Mutating a minibinder against a DeoR/GlpR family regulator

The target is a DeoR/GlpR family DNA-binding transcription regulator from Pseudomonadota.

Target sequence: MRALPTTLADQPVRTTSDGSPPSSEEGEGVGGGAASAPPELDEAAPDRGRSAGAIDNRRKLMLEQIVRRGSAQVDELAARFGVSRMTIHRDLDALAERGMVRKQHGGVTIHESNTVESSFSYRTHLAERQKSAIARAAADLVQPGQSIILDESTTTLLMAPHLLSRTPLHVITNGIAMIDQLKEAHGIQLIGLGGTHNPRLNAFFGLICENAIASLRANICFMSTSAVLSGVAYHQDEEVLKIKRALMSIAQTRVLIVDSSKFGVTALNRLAALDAFDVVITDAGLPAHDRERLAEQKVNVTIVDA

Starting binder: SRERFLALLAELEEILERTGLMTDEMRRDFRRIREVAERGPSVEEARRLLARFFDEYEYQIFNH

Folding the sequences together gives this model.
Amino acid sequence: MRALPTTLADQPVRTTSDGSPPSSEEGEGVGGGAASAPPELDEAAPDRGRSAGAIDNRRKLMLEQIVRRGSAQVDELAARFGVSRMTIHRDLDALAERGMVRKQHGGVTIHESNTVESSFSYRTHLAERQKSAIARAAADLVQPGQSIILDESTTTLLMAPHLLSRTPLHVITNGIAMIDQLKEAHGIQLIGLGGTHNPRLNAFFGLICENAIASLRANICFMSTSAVLSGVAYHQDEEVLKIKRALMSIAQTRVLIVDSSKFGVTALNRLAALDAFDVVITDAGLPAHDRERLAEQKVNVTIVDA
Amino acid sequence: SRERFLALLAELEEILERTGLMTDEMRRDFRRIREVAERGPSVEEARRLLARFFDEYEYQIFNH
Repeated sequence: MRALPTTLADQPVRTTSDGSPPSSEEGEGVGGGAASAPPELDEAAPDRGRSAGAIDNRRKLMLEQIVRRGSAQVDELAARFGVSRMTIHRDLDALAERGMVRKQHGGVTIHESNTVESSFSYRTHLAERQKSAIARAAADLVQPGQSIILDESTTTLLMAPHLLSRTPLHVITNGIAMIDQLKEAHGIQLIGLGGTHNPRLNAFFGLICENAIASLRANICFMSTSAVLSGVAYHQDEEVLKIKRALMSIAQTRVLIVDSSKFGVTALNRLAALDAFDVVITDAGLPAHDRERLAEQKVNVTIVDA
Repeated sequence: SRERFLALLAELEEILERTGLMTDEMRRDFRRIREVAERGPSVEEARRLLARFFDEYEYQIFNH
């Protein structure tokens, strides 16, 4: 038996949160996502929104919202991102100079044709970059000899390339794409969870899947979620939520990996408070007020630069 | 603008394949969008199909 390395739980830590609303939650009334504007964040927190990475990410998230809805009001954006109206005006000026939006009375609209295609490219590329950085950091927590759970999410799927240097492993998953990626990997013993197939999510769910999970134990569970609001993870699909809860229940350590765009968004079903996870990994796009909330909850947050 | 649209489709396809979310149905829909963009009188129909593709698979692509 090989000696266990010093646990990666010695990884740095601590706290952050937030992403912009993902496009998919648009039909769920999530546009205003997070709680009302944090009133004291205006002007009072000089470090908020000043780093080049945070400014770039805020502008990207603003563009996503404007493209999704066709327009936005300055007050709405200031409340959403926890920055002053002057900061929003500077952001909008920068986007307008690039031809992405048009300013109008108290707000902004999406600039003419072509922006839909550019927005899809921008959003898709950003999401892949953020998820890849998060997945790499999550894989660093994996030690040879462990049994790990990878859920059906796209963020955990991006961990797969990084696991090959951490073998031998047992990997438990209900995701068909994960099974496809790992089924021939040397040093990985794969346990594929079957059940009711959901073709939209390319994964298995349902009672058969739940019963299979109940027969197992794991060292670490890695999972993602579709929404985080006020330090609580939510998910739109009840069948997915049931499996995520079951996976959490059989692991010694629970790791949530979630890009910042999921923060300030809600969904129908409550999954768990974020302090139910031993580690939360997200990217630098997390707004300051979500970071502060997670610190108050004493959530162990790791922020990656994407 | 046909050239730019086809370059966009290629870029999007590469990213979606790397995320592992492309089902056979999604690939078929994407291939159809490309075919319409290449053969049609303009890219306008292909643009509508692409927008519909993202509406249909939005959750899967961004929130899964």

All structures and binding outcomes here are computed predictions, not measurements.

1. Q: Asn63, in the binder's third helix, rests against target Lys262. What does Asn63Asp do?
A: Predicted affinity is essentially that of the parent, meaning the best design so far, so the starting sequence stays. Asp63 only grazes target Thr225, Ser226 and Lys262, and its negative charge forms no salt bridge with the lysine.

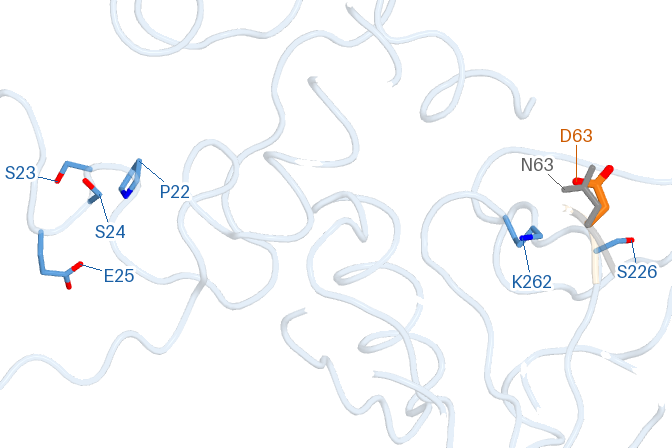
Asn63Asp near target Ser226 and Lys262, with the old side chain gray, the new one orange and target residues blue. Here and below, any dashes link polar atoms that lie close in one sampled model; the discussion ignores those that don't recur across predictions.

2. Q: In the same helix, Gln60 touches target Arg200 and hydrogen-bonds to its backbone, while Asn63 meets target Lys262. How does Gln60Tyr/Asn63Gly fare?
A: It is far superior by the score and becomes the parent. Tyr60 lies against target Leu201 and Asn202, Gly63 makes little contact, and binder His64 gains backbone hydrogen bonds to target Thr155. The ring may cover more surface while glycine lets the tail settle, but their contributions cannot be separated.

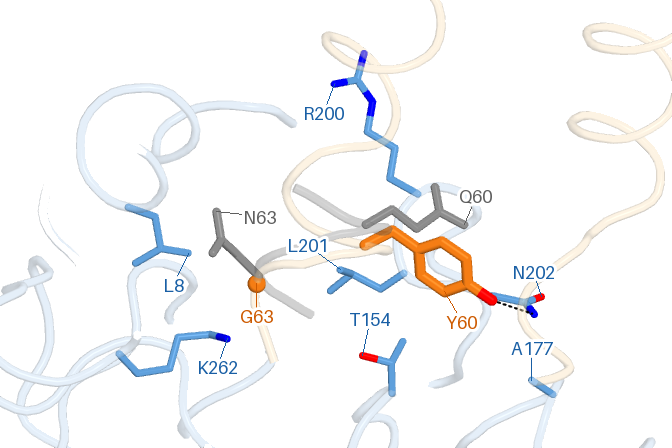
Gln60Tyr/Asn63Gly with target Arg200, Leu201, Asn202 and Lys262.

3. Q: Also in the third helix, Phe54 contacts target Phe120, and Asp55 has no steady partner. What follows from Phe54Ile/Asp55Phe?
A: The calculation disfavors it, and it is dropped. Ile54 still meets target Phe120, as binder Ile61 and Phe62 now do, but binder Tyr59 leaves target Ser226. Phe55 finds no partner, so an exposed greasy ring may be part of the cost.

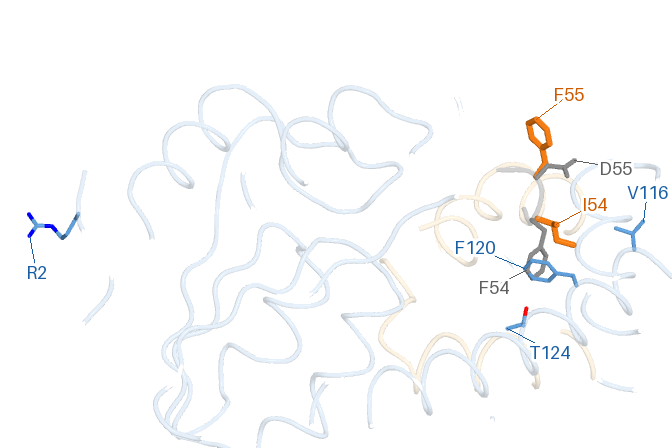
Phe54Ile/Asp55Phe with target Val116, Phe120 and Thr124.

4. Q: Glu56, in the third helix, forms a salt bridge with target Arg200. What is the effect of Glu56Leu?
A: Predicted binding hardly changes, and the parent stays. Leu56 leans on the arginine and hydrogen-bonds to it through its own backbone, which may offset the lost charge pair.

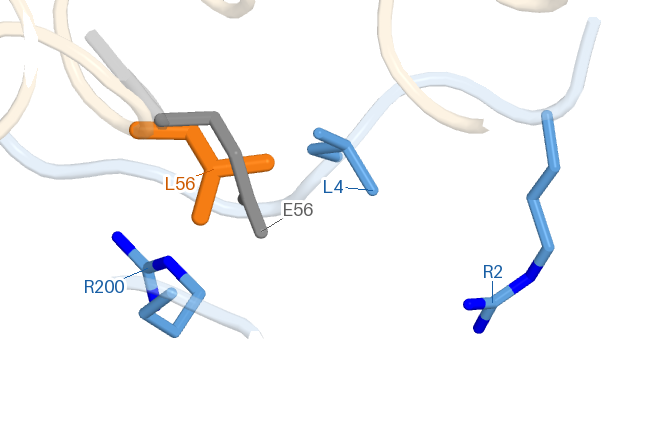
Glu56Leu beside target Arg200.

5. Q: Binder Phe54 touches target Phe120, and binder Tyr60 touches target Leu201 and Asn202. How does Phe54Ala/Tyr60Leu compare?
A: Predicted affinity is lower, so neither mutation is kept. Ala54 still reaches target Phe120, joined by binder Phe53, Ile61 and Phe62. Leu60 keeps target Leu201 but loses Asn202, suggesting that tyrosine's reach and polar tip matter, though it is not changed alone.

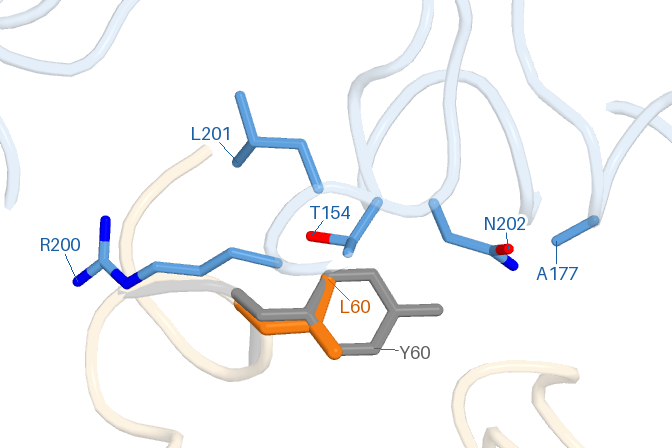
Tyr60Leu with target Arg200, Leu201 and Asn202.

6. Q: Binder Asp55 has no lasting contact, and Gly63 brushes target Thr225, Ser226 and Lys262. What about Asp55Asn/Gly63Phe?
A: This mutant is expected to reduce affinity and is set aside. Asn55 remains unpartnered, while Phe63 presses against target Lys262. Binder His64 trades its hydrogen bonds with target Thr155 for one to the Glu152 backbone, so the bulky ring plausibly disturbs the tail.

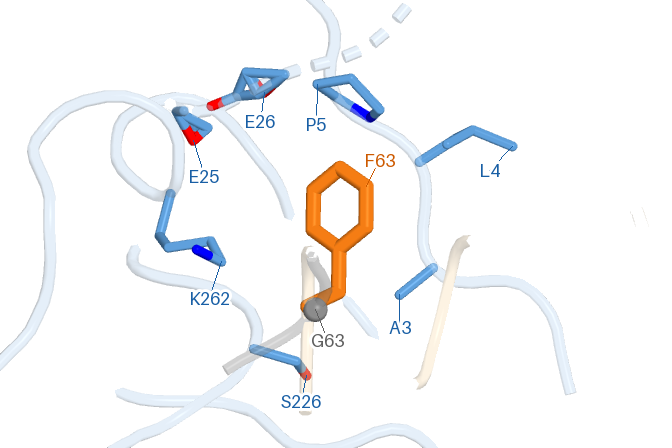
Gly63Phe near target Ser226 and Lys262.

7. Q: Along the third helix, Ala51 skims target Val116 and Phe120, and Glu58 forms a salt bridge with target Arg123. What does Ala51Ile/Glu58Arg bring?
A: It is inferior by the score and is not kept. Ile51 sits more fully against both hydrophobic residues, but Arg58 scarcely meets target Arg123. Replacing an attractive charge pair with two positive charges is the likelier cause.

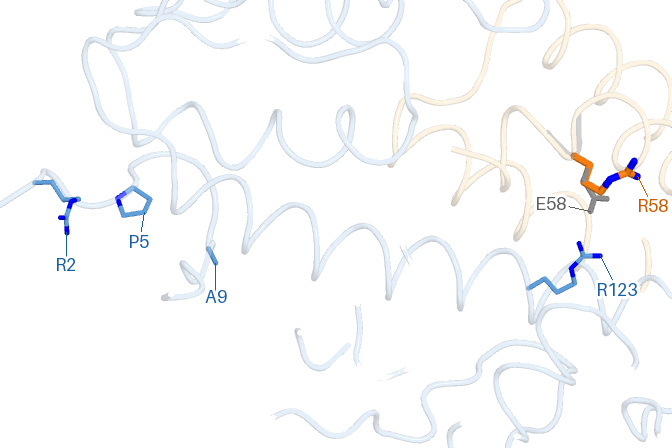
Glu58Arg beside target Arg123.

8. Q: The binder's terminal His64 lies against target Glu152 and Ser153, and its backbone hydrogen-bonds to Thr154 and Thr155. How does His64Lys do?
A: It is predicted to diminish binding, so histidine stays. Lys64 hydrogen-bonds to the backbones of target Glu152 and Leu201 and holds Thr154, but loses Thr155. A long, positive side chain may fit poorly this close to target Lys262.

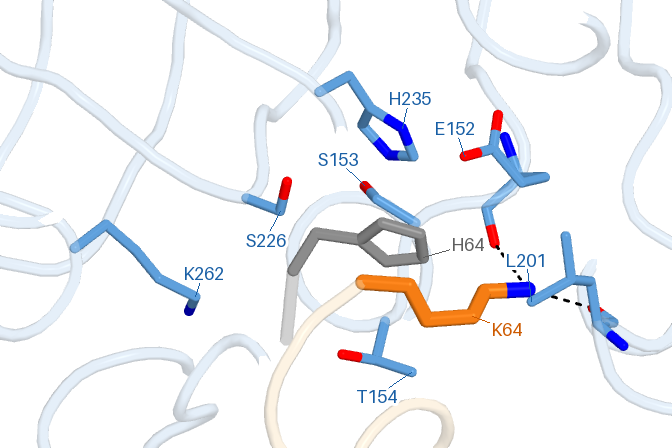
His64Lys with target Glu152, Ser153, Thr154, Leu201 and Lys262.

9. Q: Starting again from His64, with its contacts to target residues 152 to 155, what does His64Arg do?
A: Predicted affinity is much lower, and the parent stands. Arg64 also bonds to the backbones of target Glu152 and Leu201, but its own backbone loses both Thr154 and Thr155. The larger cation seems to pull the tail off its anchors.

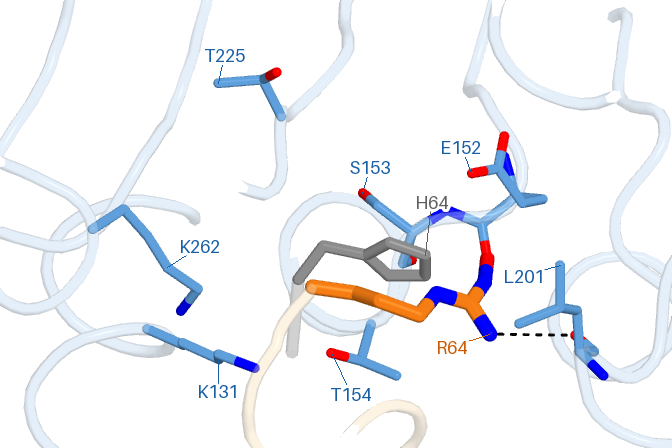
His64Arg with target Glu152, Thr154, Leu201 and Lys262.

10. Q: With binder His64 still in place against that same stretch of target, how does His64Gln fare?
A: The calculation favors it, and it becomes the parent. Gln64 keeps the backbone bonds to target Thr154 and Thr155 and adds hydrogen bonds to Glu152, His235 and Lys244. Binder Ile61 also gains a backbone bond to target Thr154. A neutral amide both donates and accepts hydrogen bonds, which probably suits this pocket of mixed charge.

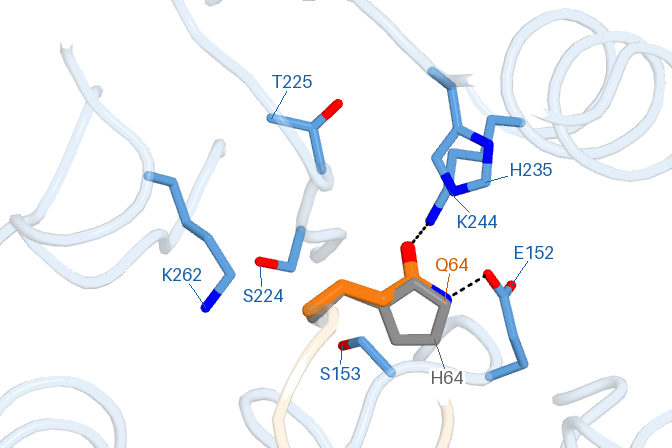
His64Gln with target Glu152, Thr225, His235 and Lys244.

11. Q: Leu8, in the binder's first helix, touches target Glu117, and binder Phe54 touches target Phe120. What comes of Leu8Ile/Phe54Ala?
A: It is expected to enhance affinity, and both mutations are carried forward. Each new residue keeps its partner, while binder Phe53 and Phe62 close on target Phe120. Alanine may make room for these rings, although Ile8 could also contribute. Ala54 appeared in mutant 5 too, which points to Tyr60Leu as the likelier liability there.

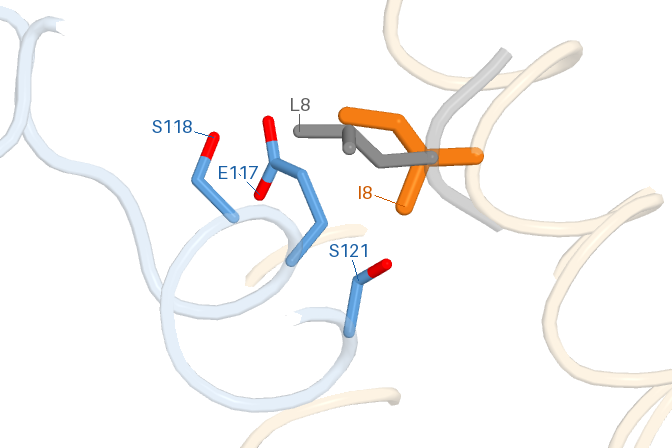
Leu8Ile with target Glu117, Ser118 and Ser121.

12. Q: Arg47, in the third helix, contacts target Thr115 and Val116 and forms a salt bridge with Glu117. What does Arg47Gln do?
A: The score is about level, and arginine stays. Gln47 still touches target Val116 and hydrogen-bonds to Glu117, so a neutral polar contact apparently serves here too.

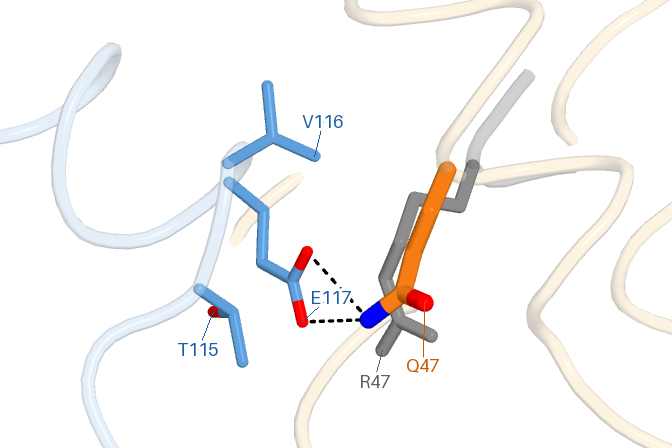
Arg47Gln with target Thr115, Val116 and Glu117.

13. Q: Glu11, in the first helix, touches and hydrogen-bonds to target His125, and binder Ala54 meets target Phe120. How does Glu11Gln/Ala54Ser compare?
A: The calculation strongly disfavors it, and it is discarded. No reliable bound arrangement emerges, so contacts cannot explain the result. Removing the charge near the histidine or placing a hydroxyl against the aromatic ring could each be responsible.

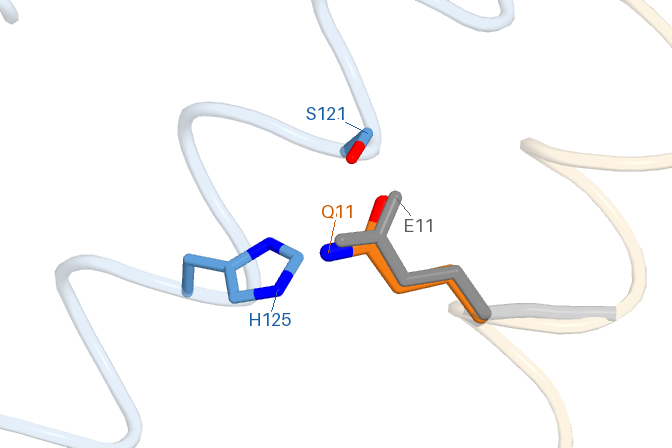
Glu11Gln, laid onto the parent's pose, with target Ser121 and His125.

14. Q: In the third helix, Leu50 contacts target Val116, Glu117 and Phe120, and Ala51 contacts Val116. What is the result of Leu50Phe/Ala51Leu?
A: Predicted affinity is about the same, so the parent remains. Both larger residues keep the same partners, suggesting that this patch accepts extra hydrophobic bulk without rewarding it.

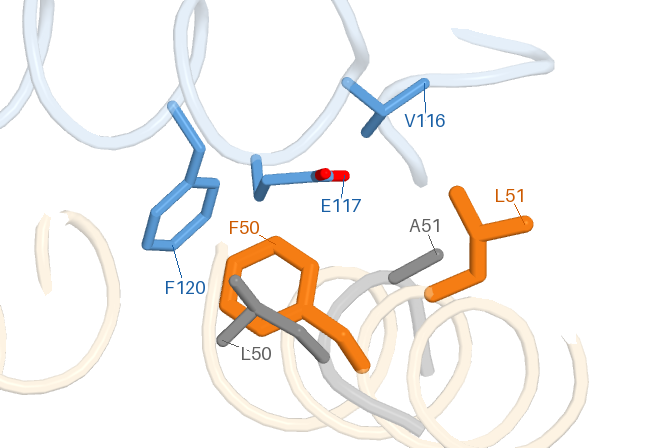
Leu50Phe/Ala51Leu with target Val116, Glu117 and Phe120.

15. Q: Leu21, in the loop after the binder's first helix, touches target Thr154 and Leu157, and binder Ala51 touches target Val116. What about Leu21Val/Ala51Tyr?
A: The calculation shows no clear preference, and neither mutation is kept. The shorter Val21 loses target Leu157, while Tyr51 keeps Val116 and reaches Arg68. The changes may cancel, or both may matter little.

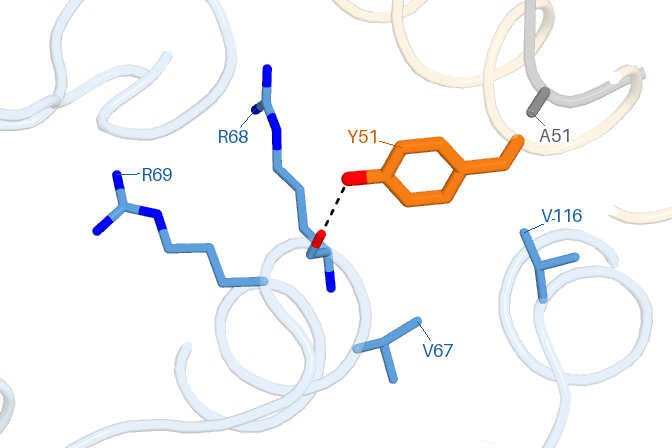
Ala51Tyr with target Arg68 and Val116.

16. Q: Binder Ala54 meets target Phe120, and the backbone of Ile61, in the same helix, hydrogen-bonds to target Lys131 and Thr154. How does Ala54Lys/Ile61Gly fare?
A: It is predicted to diminish binding sharply and is dropped. The binder shifts, with Lys54 against target Val116 and Phe120, and Gly61 losing both bonds and merely grazing Ser226. Binder Thr19 and Leu21 also leave target Leu158 and Leu157. A charge on a hydrophobic patch and a helix-loosening glycine are both plausible causes.

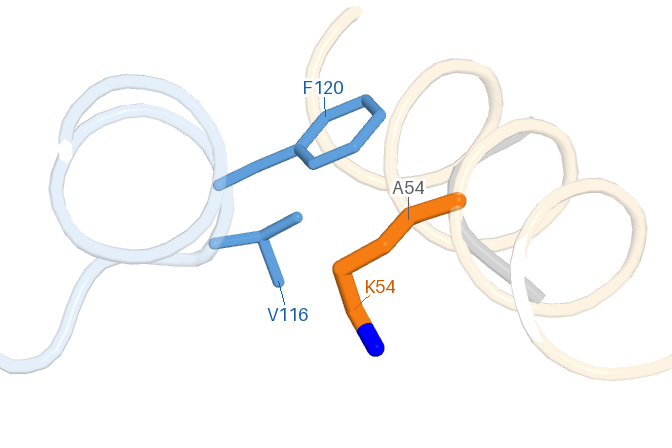
Ala54Lys with target Val116 and Phe120, the parent binder laid onto the mutant's pose.

The best design overall is mutant 11, which carries Leu8Ile/Phe54Ala/Gln60Tyr/Asn63Gly/His64Gln. It is far superior to the start by the score, and its interface is predicted with confidence.

Final binder: SRERFLAILAELEEILERTGLMTDEMRRDFRRIREVAERGPSVEEARRLLARFADEYEYYIFGQ

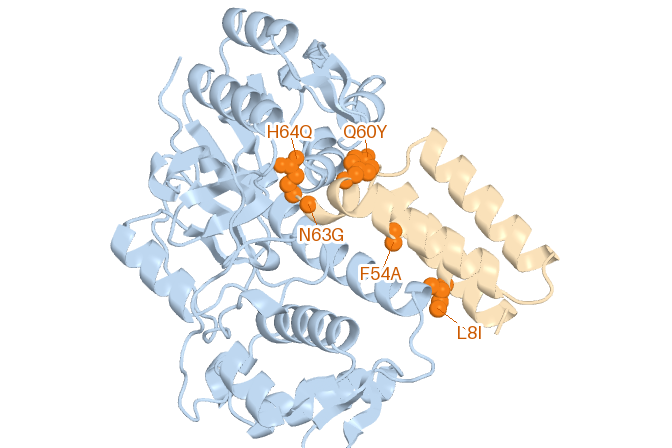
The whole final complex, with the target pale blue, the binder pale orange and side chains that differ from the start as orange spheres.

The predictions favor a hydrophobic cluster around target Phe120, supplied by binder Leu12, Leu50, Phe53 and Phe62, with a small, nonpolar alanine at 54. They favor tyrosine at binder position 60 against target Leu201 and Asn202, and glycine at 63, though these two arrive together. The clearest single lesson is at position 64, where neutral glutamine bonds to target Glu152, His235 and Lys244 while the nearby binder backbone holds Thr154.

Binder Glu58, facing target Arg123, and Glu11, facing target His125, appear worth keeping, as does Ile61, although none is tested alone. Binder positions 47, 50, 51 and 56 look more forgiving. The predictions argue against lysine or arginine at 64 and, on the weaker evidence of paired mutations, against a positive charge at 58, a bulky ring at 63, leucine at 60, glycine at 61 and polar or charged side chains at 54.